How does a small helical protein grip a surface that is partly greasy and partly polar? The target here, an N-acetylmuramoyl-L-alanine amidase family protein from Bacillaceae, presents helices that mix hydrophobic and charged side chains, bordered by loops with exposed backbone groups. A binder must cover the nonpolar patches without stranding polar groups away from water. All the structures and binding effects described here are computed, not measured.

The target sequence is: MTLTRKILIIFTTLITLTVSTLNPSTKANSTPTTPISEQSLYRFMPYDVVIDIGHGGIDGGTFHKTILEKDINLTIGLELYKELKKKHYLVGITRTHDYALSDDYHFSAIRSRHQRDLTQRKLIAEGLNPKLLISIHVNYSSSKKARGPMVIYQRRGNSYLIAALLQDNLNKLAQTKHSIVPSSTFFLLQSVDSPALIAEVGYISHPQERALLQQPAYQQQIAQAISNTIDQYFTLYPSIAN

The starting minibinder, two helices and a loop totalling 73 residues, is: MSELEKLLKIQRRMFLIVKLMDEIIQLYREVNGDESSEIFQELVKIFVSLFKAALKIRKYVKKVEKEEEEEEE

Predicted starting complex, target first:
């Protein structure tokens, strides 16, 4: 296991903080045109999806030469955001450009930049209370033969379901047969109550996948696979949950 | 029974099967926490197949419902 992989995945230090009251007015649909009583009913509706775009700014993530994970994550995340908005989902996103989320964290109790970054992502997710959190990442292995998508899920609740759907759809795109991977150690997966996934969409260490991950057409196909998975999940989940 | 009524019964039973499969997987996780196990992974594969079959059935039912509404109008 490489140091770069540890940096990519998650630093595990946790601070528990609720920020749901910090962002009530900043999202689409936050400008009310209805009477105050109806506004009160809709003020705390959960978001459908929050897209967490891994790394950013000083944290490049995994890399190969000048090709940085943070840039691939951003492009795929923005394409996914665009696709979900077209489908009329209420969607949040942790960043829309290249910067470090630690720069937005204002609580001084955490000294580590990585811990502040991860805590800020948690606070955004908790503040939006999504039905689903998807974190977008790119994988690395010391083996240049390692390839294919890897969907990592929470050991609790029912996140295994949407993870299995996503893994199947990404496997078809990448022509792979990988199984979903449970985790109990990833900070974001451990700390959020919402169903949450990490989508490692391919390996920057694999030459052919590295080339595909840089192509706009392939990036769009990844975003489409994730968007289609979200459609599949939300079409049936309310029926089977009841 | 009409074609639509039969399809609605199939859809309802398929949704119940998907729900039961989720319950089976949740119970198995309580018995064996090793989610890398061959049994868990096979149950998950079956669940995905059932879920996607239910989606296809739902889509077909909606198509038939729309066609019957257009013929009645």

Each step modifies the parent, the best design so far, and is compared with it.

We begin with E70A, near the end of binder helix 2, where the glutamate has no steady contact with the target. The prediction is essentially unchanged, and the parent stays. Alanine makes no contact either, so this position probably lies outside the interface.

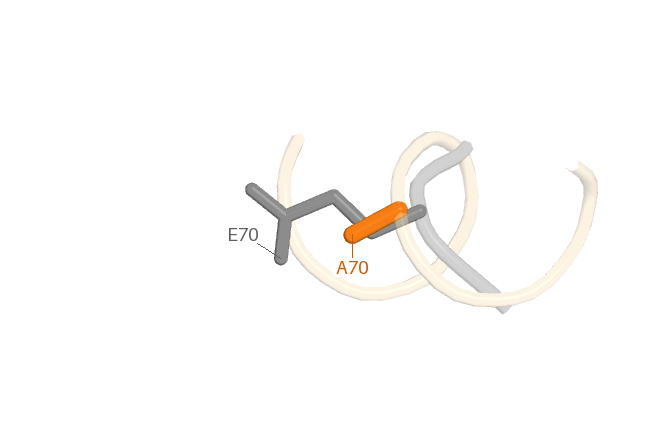
E70A, with the old binder laid onto the new pose and no target residue near enough to draw; close-ups show old side chains in gray, new ones in orange and target residues in blue. Each close-up shows one of several predicted models, with close polar atoms joined by dashes; the discussion ignores those that don't recur across predictions.

Next come F15I and E35L. F15, in helix 1, rests against the target's L236 and S239, while E35, in the loop, hydrogen-bonds to target Y153 and lies against it and P182. The variant draws level in silico and is not adopted. I15 touches only S239, and L35 keeps the packing without the hydrogen bond. Neither lost contact seems essential.

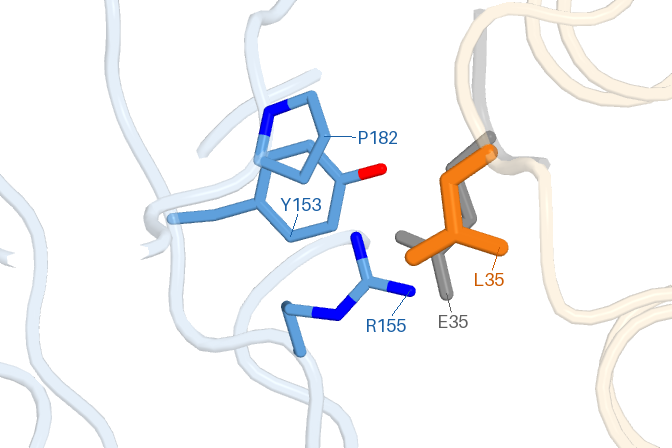
E35L beside target Y153, R155 and P182.

The following step pairs R29W with F47M. From helix 1, R29 donates hydrogen bonds to the target backbone at R155 and G157; from helix 2, F47 leans on target Y160 and L161. This variant falls far behind in the prediction. No reliable binding pose emerges, so there are no new contacts to read. A bulky indole may fit poorly against the target loop, but the two effects cannot be separated.

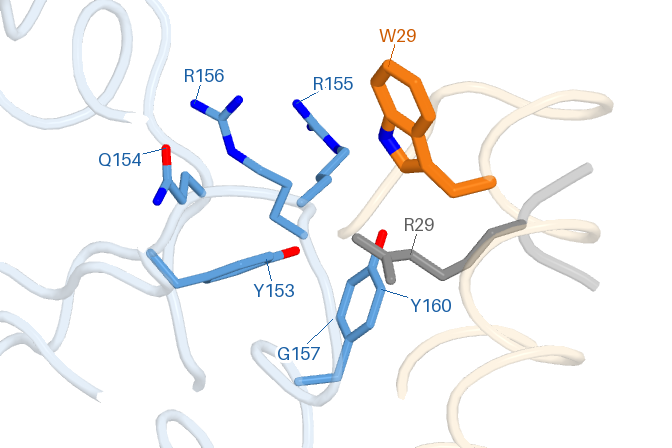
R29W with target Y153, the stretch from Q154 to G157, and Y160.

R58Q alters a helix 2 arginine that lies against target T235. The modelled interface deteriorates. Glutamine only grazes T235, which suggests that this position needs a longer reach, a positive charge or both.

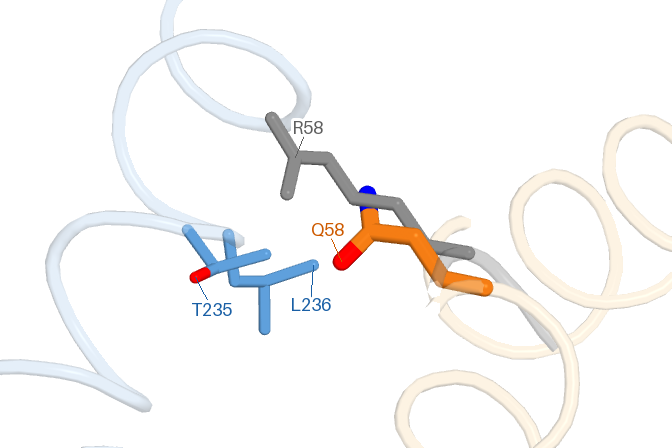
R58Q near target T235 and L236.

F15E replaces the ring that covers target L236 and S239 with a carboxylate. It outperforms in silico and becomes the parent. E15 still touches L236, and binder R58 trades its packing on T235 for hydrogen bonds to the T235 backbone and to S239. Removing the ring may give the arginine access to these partners, so a substitution can plausibly act through a neighbour.

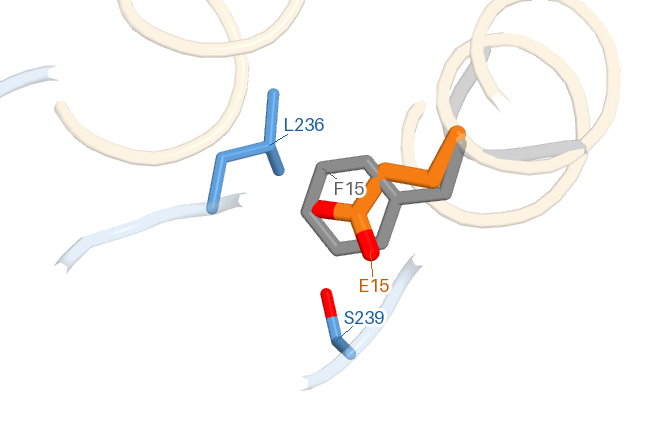
F15E alongside target L236 and S239.

Now consider R29N with K52F. In this parent, R29 bonds to the target backbone at Q154, R155 and G157. K52, in helix 2, packs against target L165, forms a salt bridge with D168 and hydrogen-bonds to N169, though it sits near the like-charged K172. The pair underperforms badly in silico. N29 only brushes Y160, F52 rests on L165 and D168 without the polar bonds, and binder Q26 and G33 lose their bonds to the target loop. Stripping polar links from two regions at once is the likely cost.

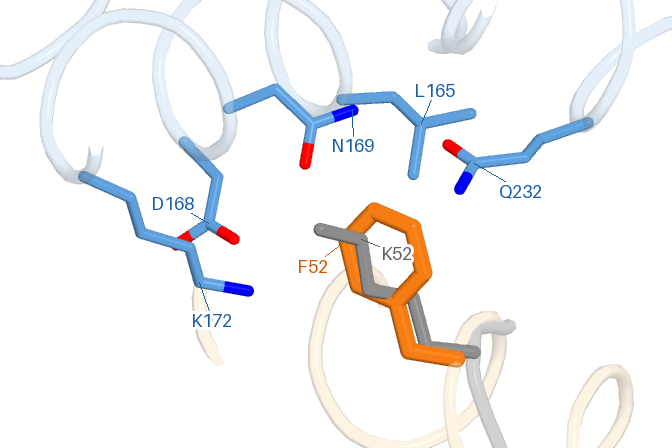
K52F among target L165, D168, N169, K172 and Q232.

F51H, L55P and R58V all fall in helix 2. F51 nestles among target L161, L165, Q232, Y233, L236 and I240; L55 covers Q232, T235 and L236; R58 bonds to T235 and S239. The prediction puts this variant far behind, with no trustworthy pose. Histidine brings polarity into a greasy pocket, proline disrupts helical hydrogen bonding, and valine cannot replace arginine's bonds. Any of these could contribute.

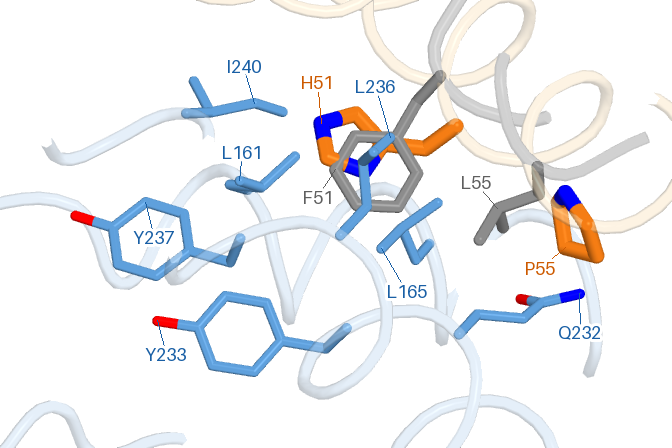
F51H and L55P, laid onto the earlier design's pose, with target L161, L165, Q232, Y233, L236, Y237 and I240.

Another step combines D22M, S36E and R58K. D22, in helix 1, hydrogen-bonds to target Y160, the loop residue S36 has no stable partner, and R58 still bonds to T235 and S239. The modelled interface improves, and all three substitutions carry forward. M22 reaches target L161, Y237 and I240, E36 settles against P182, and K58 lies along T235. Although several hydrogen bonds disappear, a flexible nonpolar chain probably suits the patch beside position 22 better than a carboxylate. The gain belongs to the set, however.

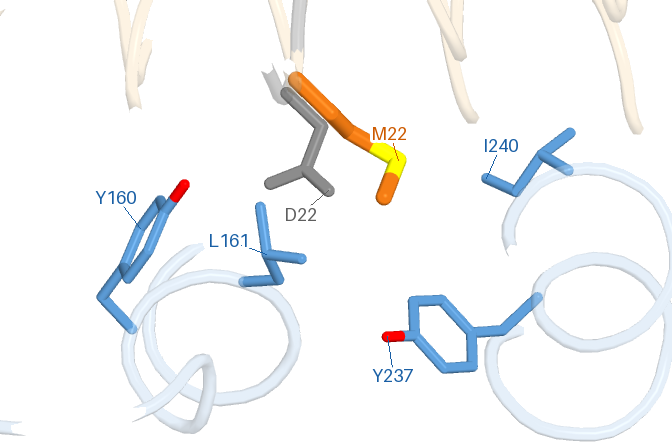
D22M with target Y160, L161, Y237 and I240.

We turn to F47L and K59R, both in helix 2. F47 by now touches only target L161, and K59 has no lasting contact. The variant comes out ahead in the prediction and takes over as parent. L47 meets both Y160 and L161, while R59 forms a salt bridge with target D231. A better-fitting hydrophobe and an added ion pair are both plausible contributors.

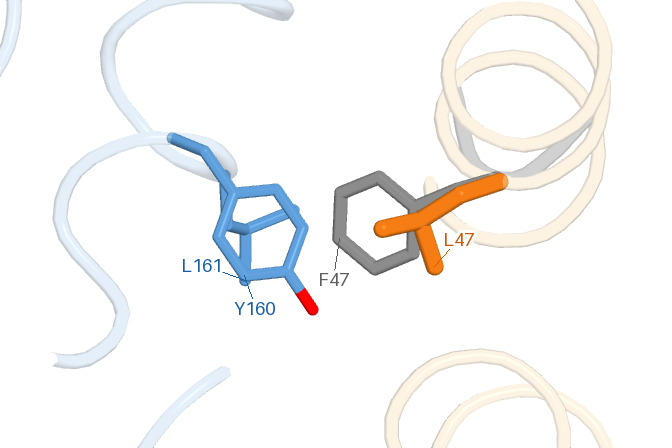
F47L next to target Y160 and L161.

Q41I and F51N follow. Q41, in helix 2, touches and hydrogen-bonds to target S179, and F51 occupies the pocket around L161, L165 and L236. The modelled interface deteriorates sharply, leaving no dependable pose. A small polar amide would fill that pocket poorly, although isoleucine's inability to hydrogen-bond at 41 may also matter.

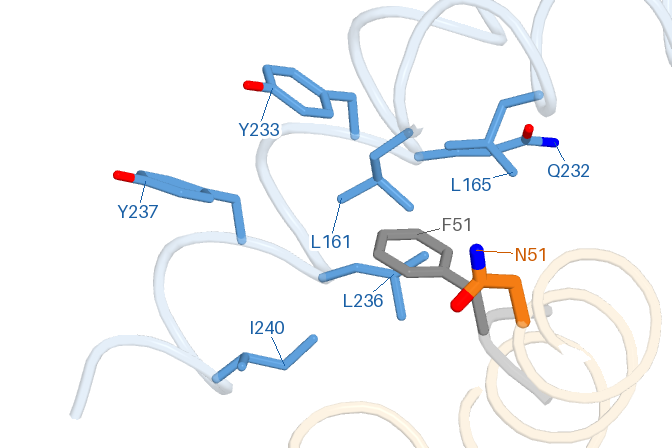
F51N with target L161, L165, Q232, Y233, L236, Y237 and I240.

L47W and F51Y enlarge the residue on target Y160 and L161 and add a hydroxyl to the pocket's ring. In silico the result is about even, so the parent remains. W47 contacts L161 and L165. Y51 keeps much of the packing and bonds to the target backbone at Q232, Y233 and Y237, but binder M22, E35 and K52 each lose some packing. The pocket seems to accept a hydroxyl that finds partners, with gains and losses perhaps cancelling.

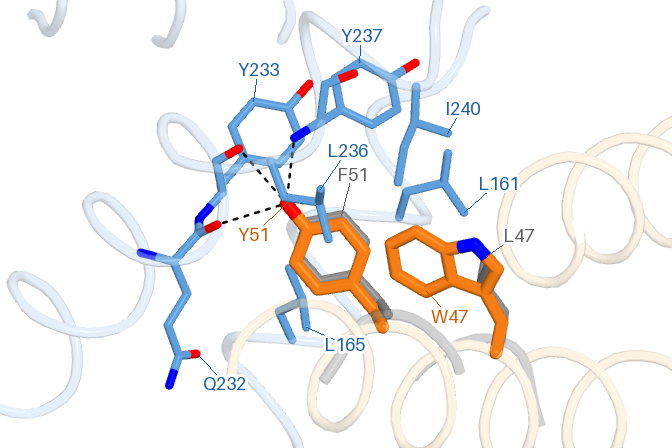
F51Y and L47W with target L161, L165, Q232, Y233, L236, Y237 and I240.

In helix 1, K19Y is tried with R29E. K19 only skims target I240 and N242, whereas R29 bonds to the R155 and G157 backbone and lies against Y160. This design underperforms by a wide margin in silico. Y19 packs against I240, but E29 finds no steady partner, and binder Q41 loses its bond to S179. A carboxylate facing backbone carbonyls is a likely liability, though it is not tested alone.

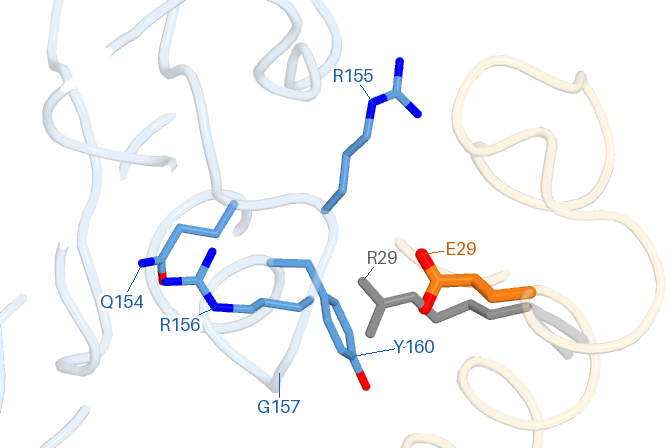
R29E with target Q154, R155, R156, G157 and Y160.

The next set is L8Q, Q26D and E35Q. L8 and Q26, in helix 1, have no persistent target contacts; E35 bonds to target Y153 and packs against it and P182. The set outperforms the parent in silico and replaces it. Q8 remains out of contact, while D26 and the backbone of M22 both hydrogen-bond to target Y160. Q35 keeps the glutamate's contacts and adds a bond to the R155 backbone, perhaps because an amide can donate as well as accept. These extra bonds may together explain the gain.

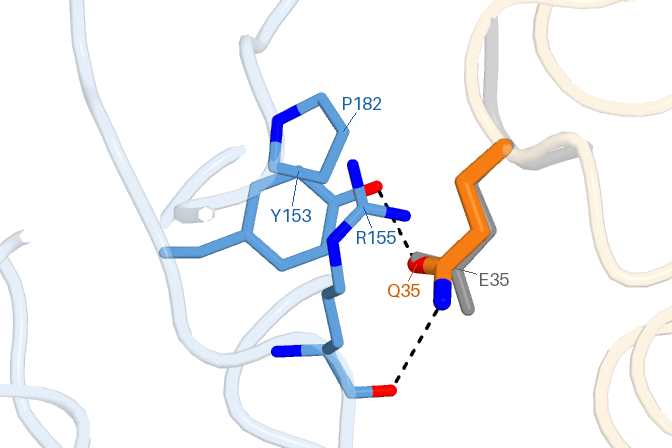
E35Q beside target Y153, R155 and P182.

E36P and F51W change the loop residue on target P182 and the phenylalanine in the pocket. The variant comes out behind in the prediction. P36 still touches P182, and W51 keeps most of the pocket contacts and bonds to the Q232 backbone. Yet M22 loses its hold on target Y160 and Y237, and Q35 its bond to Y153. The larger ring may displace its neighbours, or proline may reshape the loop.

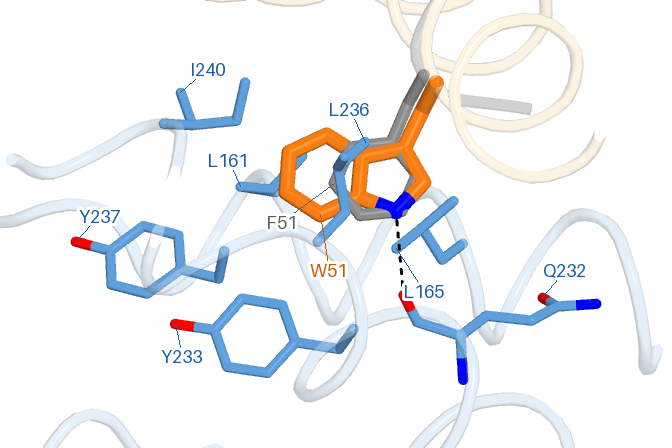
F51W with target L161, L165, Q232, Y233, L236, Y237 and I240.

R29I, Q41N and R59Y each replace a polar link: R29's to the target's R155 and G157 backbone, Q41's to the I180 backbone beside S179, and R59's salt bridge to D231. The modelled interface holds about steady, and the parent is retained. I29 keeps the packing on Y160, N41 hardly reaches S179, Y59 rests on T235, and binder E36 gains a salt bridge with R155. R29's hydrogen bonds therefore look dispensable in this setting. Its nonpolar contact with Y160, which neither asparagine nor glutamate makes well, may matter more.

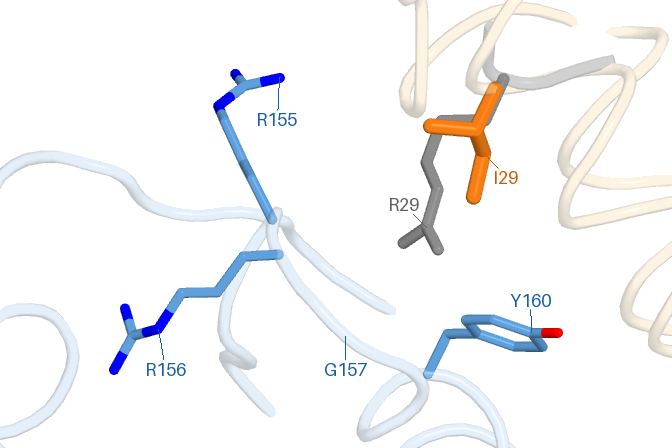
R29I with target R155, R156, G157 and Y160.

D34N neutralizes a loop residue with no regular target contact. The prediction hardly moves, and the substitution is dropped. N34 also has no partner, so this charge appears to matter little.

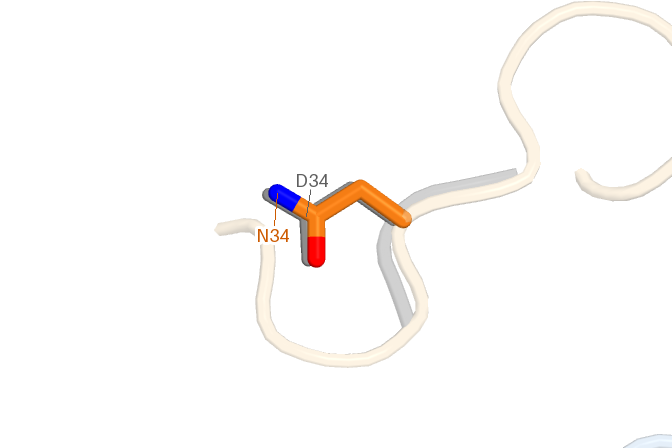
D34N, with no target residue near enough to draw.

Take now E15Y, M22I and G33Y. E15 touches target L236, M22 packs against L161 and Y237 while its backbone bonds to Y160, and the loop residue G33 just brushes R155. The trio underperforms in silico. Y15 covers L236 and S239, and Y33's backbone bonds to R155, but I22 makes only glancing contacts. Binder L47 also loses Y160, and R59 its salt bridge. Branched isoleucine may lack methionine's reach, and a ring at 15 may undo the earlier gain there.

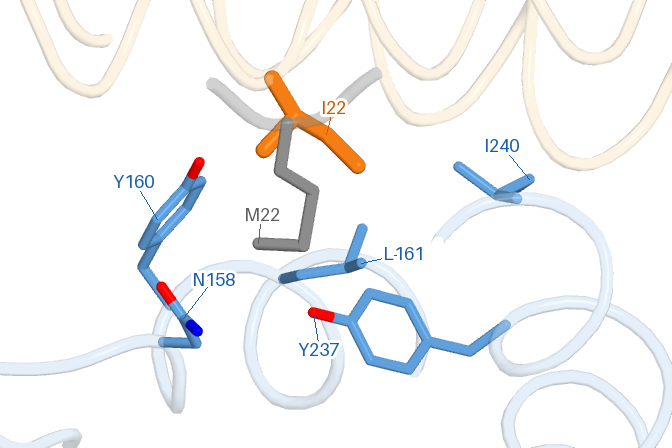
M22I with target N158, Y160, L161, Y237 and I240.

The best design overall carries L8Q, F15E, D22M, Q26D, E35Q, S36E, F47L, R58K and K59R. It comes out far ahead of the start in the prediction, with a confidently modelled interface.

Its sequence is: MSELEKLQKIQRRMELIVKLMMEIIDLYREVNGDQESEIFQELVKILVSLFKAALKIKRYVKKVEKEEEEEEE

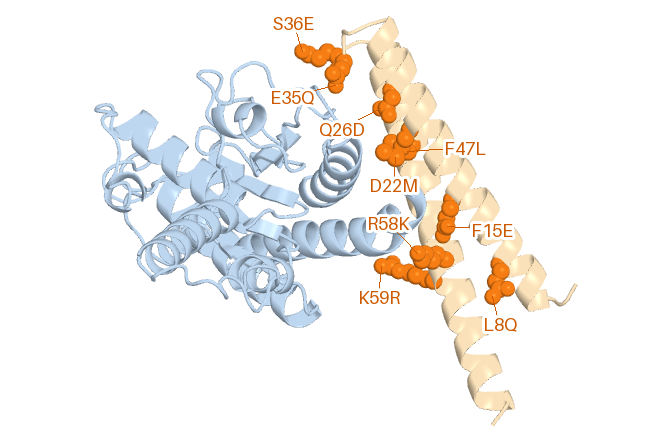
The final complex, with the target pale blue, the binder pale orange and side chains that differ from the start as orange spheres.

What does this target want? The predictions favor a hydrophobic centre covering its L161, L165, L236, Y237 and I240. On the binder, that means phenylalanine at 51, with tyrosine tolerated, a long flexible methionine at 22, and leucines at 47 and 55, supported by V18, I25 and V48.

Around that centre, the predictions favor polar residues matched to partners: D26 for target Y160, Q35 for Y153 and the R155 backbone, K52 for D168 and N169, and R59 for D231. Position 58 does well with a long, basic side chain reaching T235, position 15 with glutamate, and position 29 with arginine or isoleucine against Y160. Positions 34 and 70 appear indifferent to the substitutions tried.

The one substitution disfavored on its own is glutamine at 58. With less certainty, since they come in combinations, the predictions also argue against histidine, asparagine or tryptophan at 51, tryptophan, asparagine or glutamate at 29, phenylalanine at 52, isoleucine at 22 and proline within helix 2.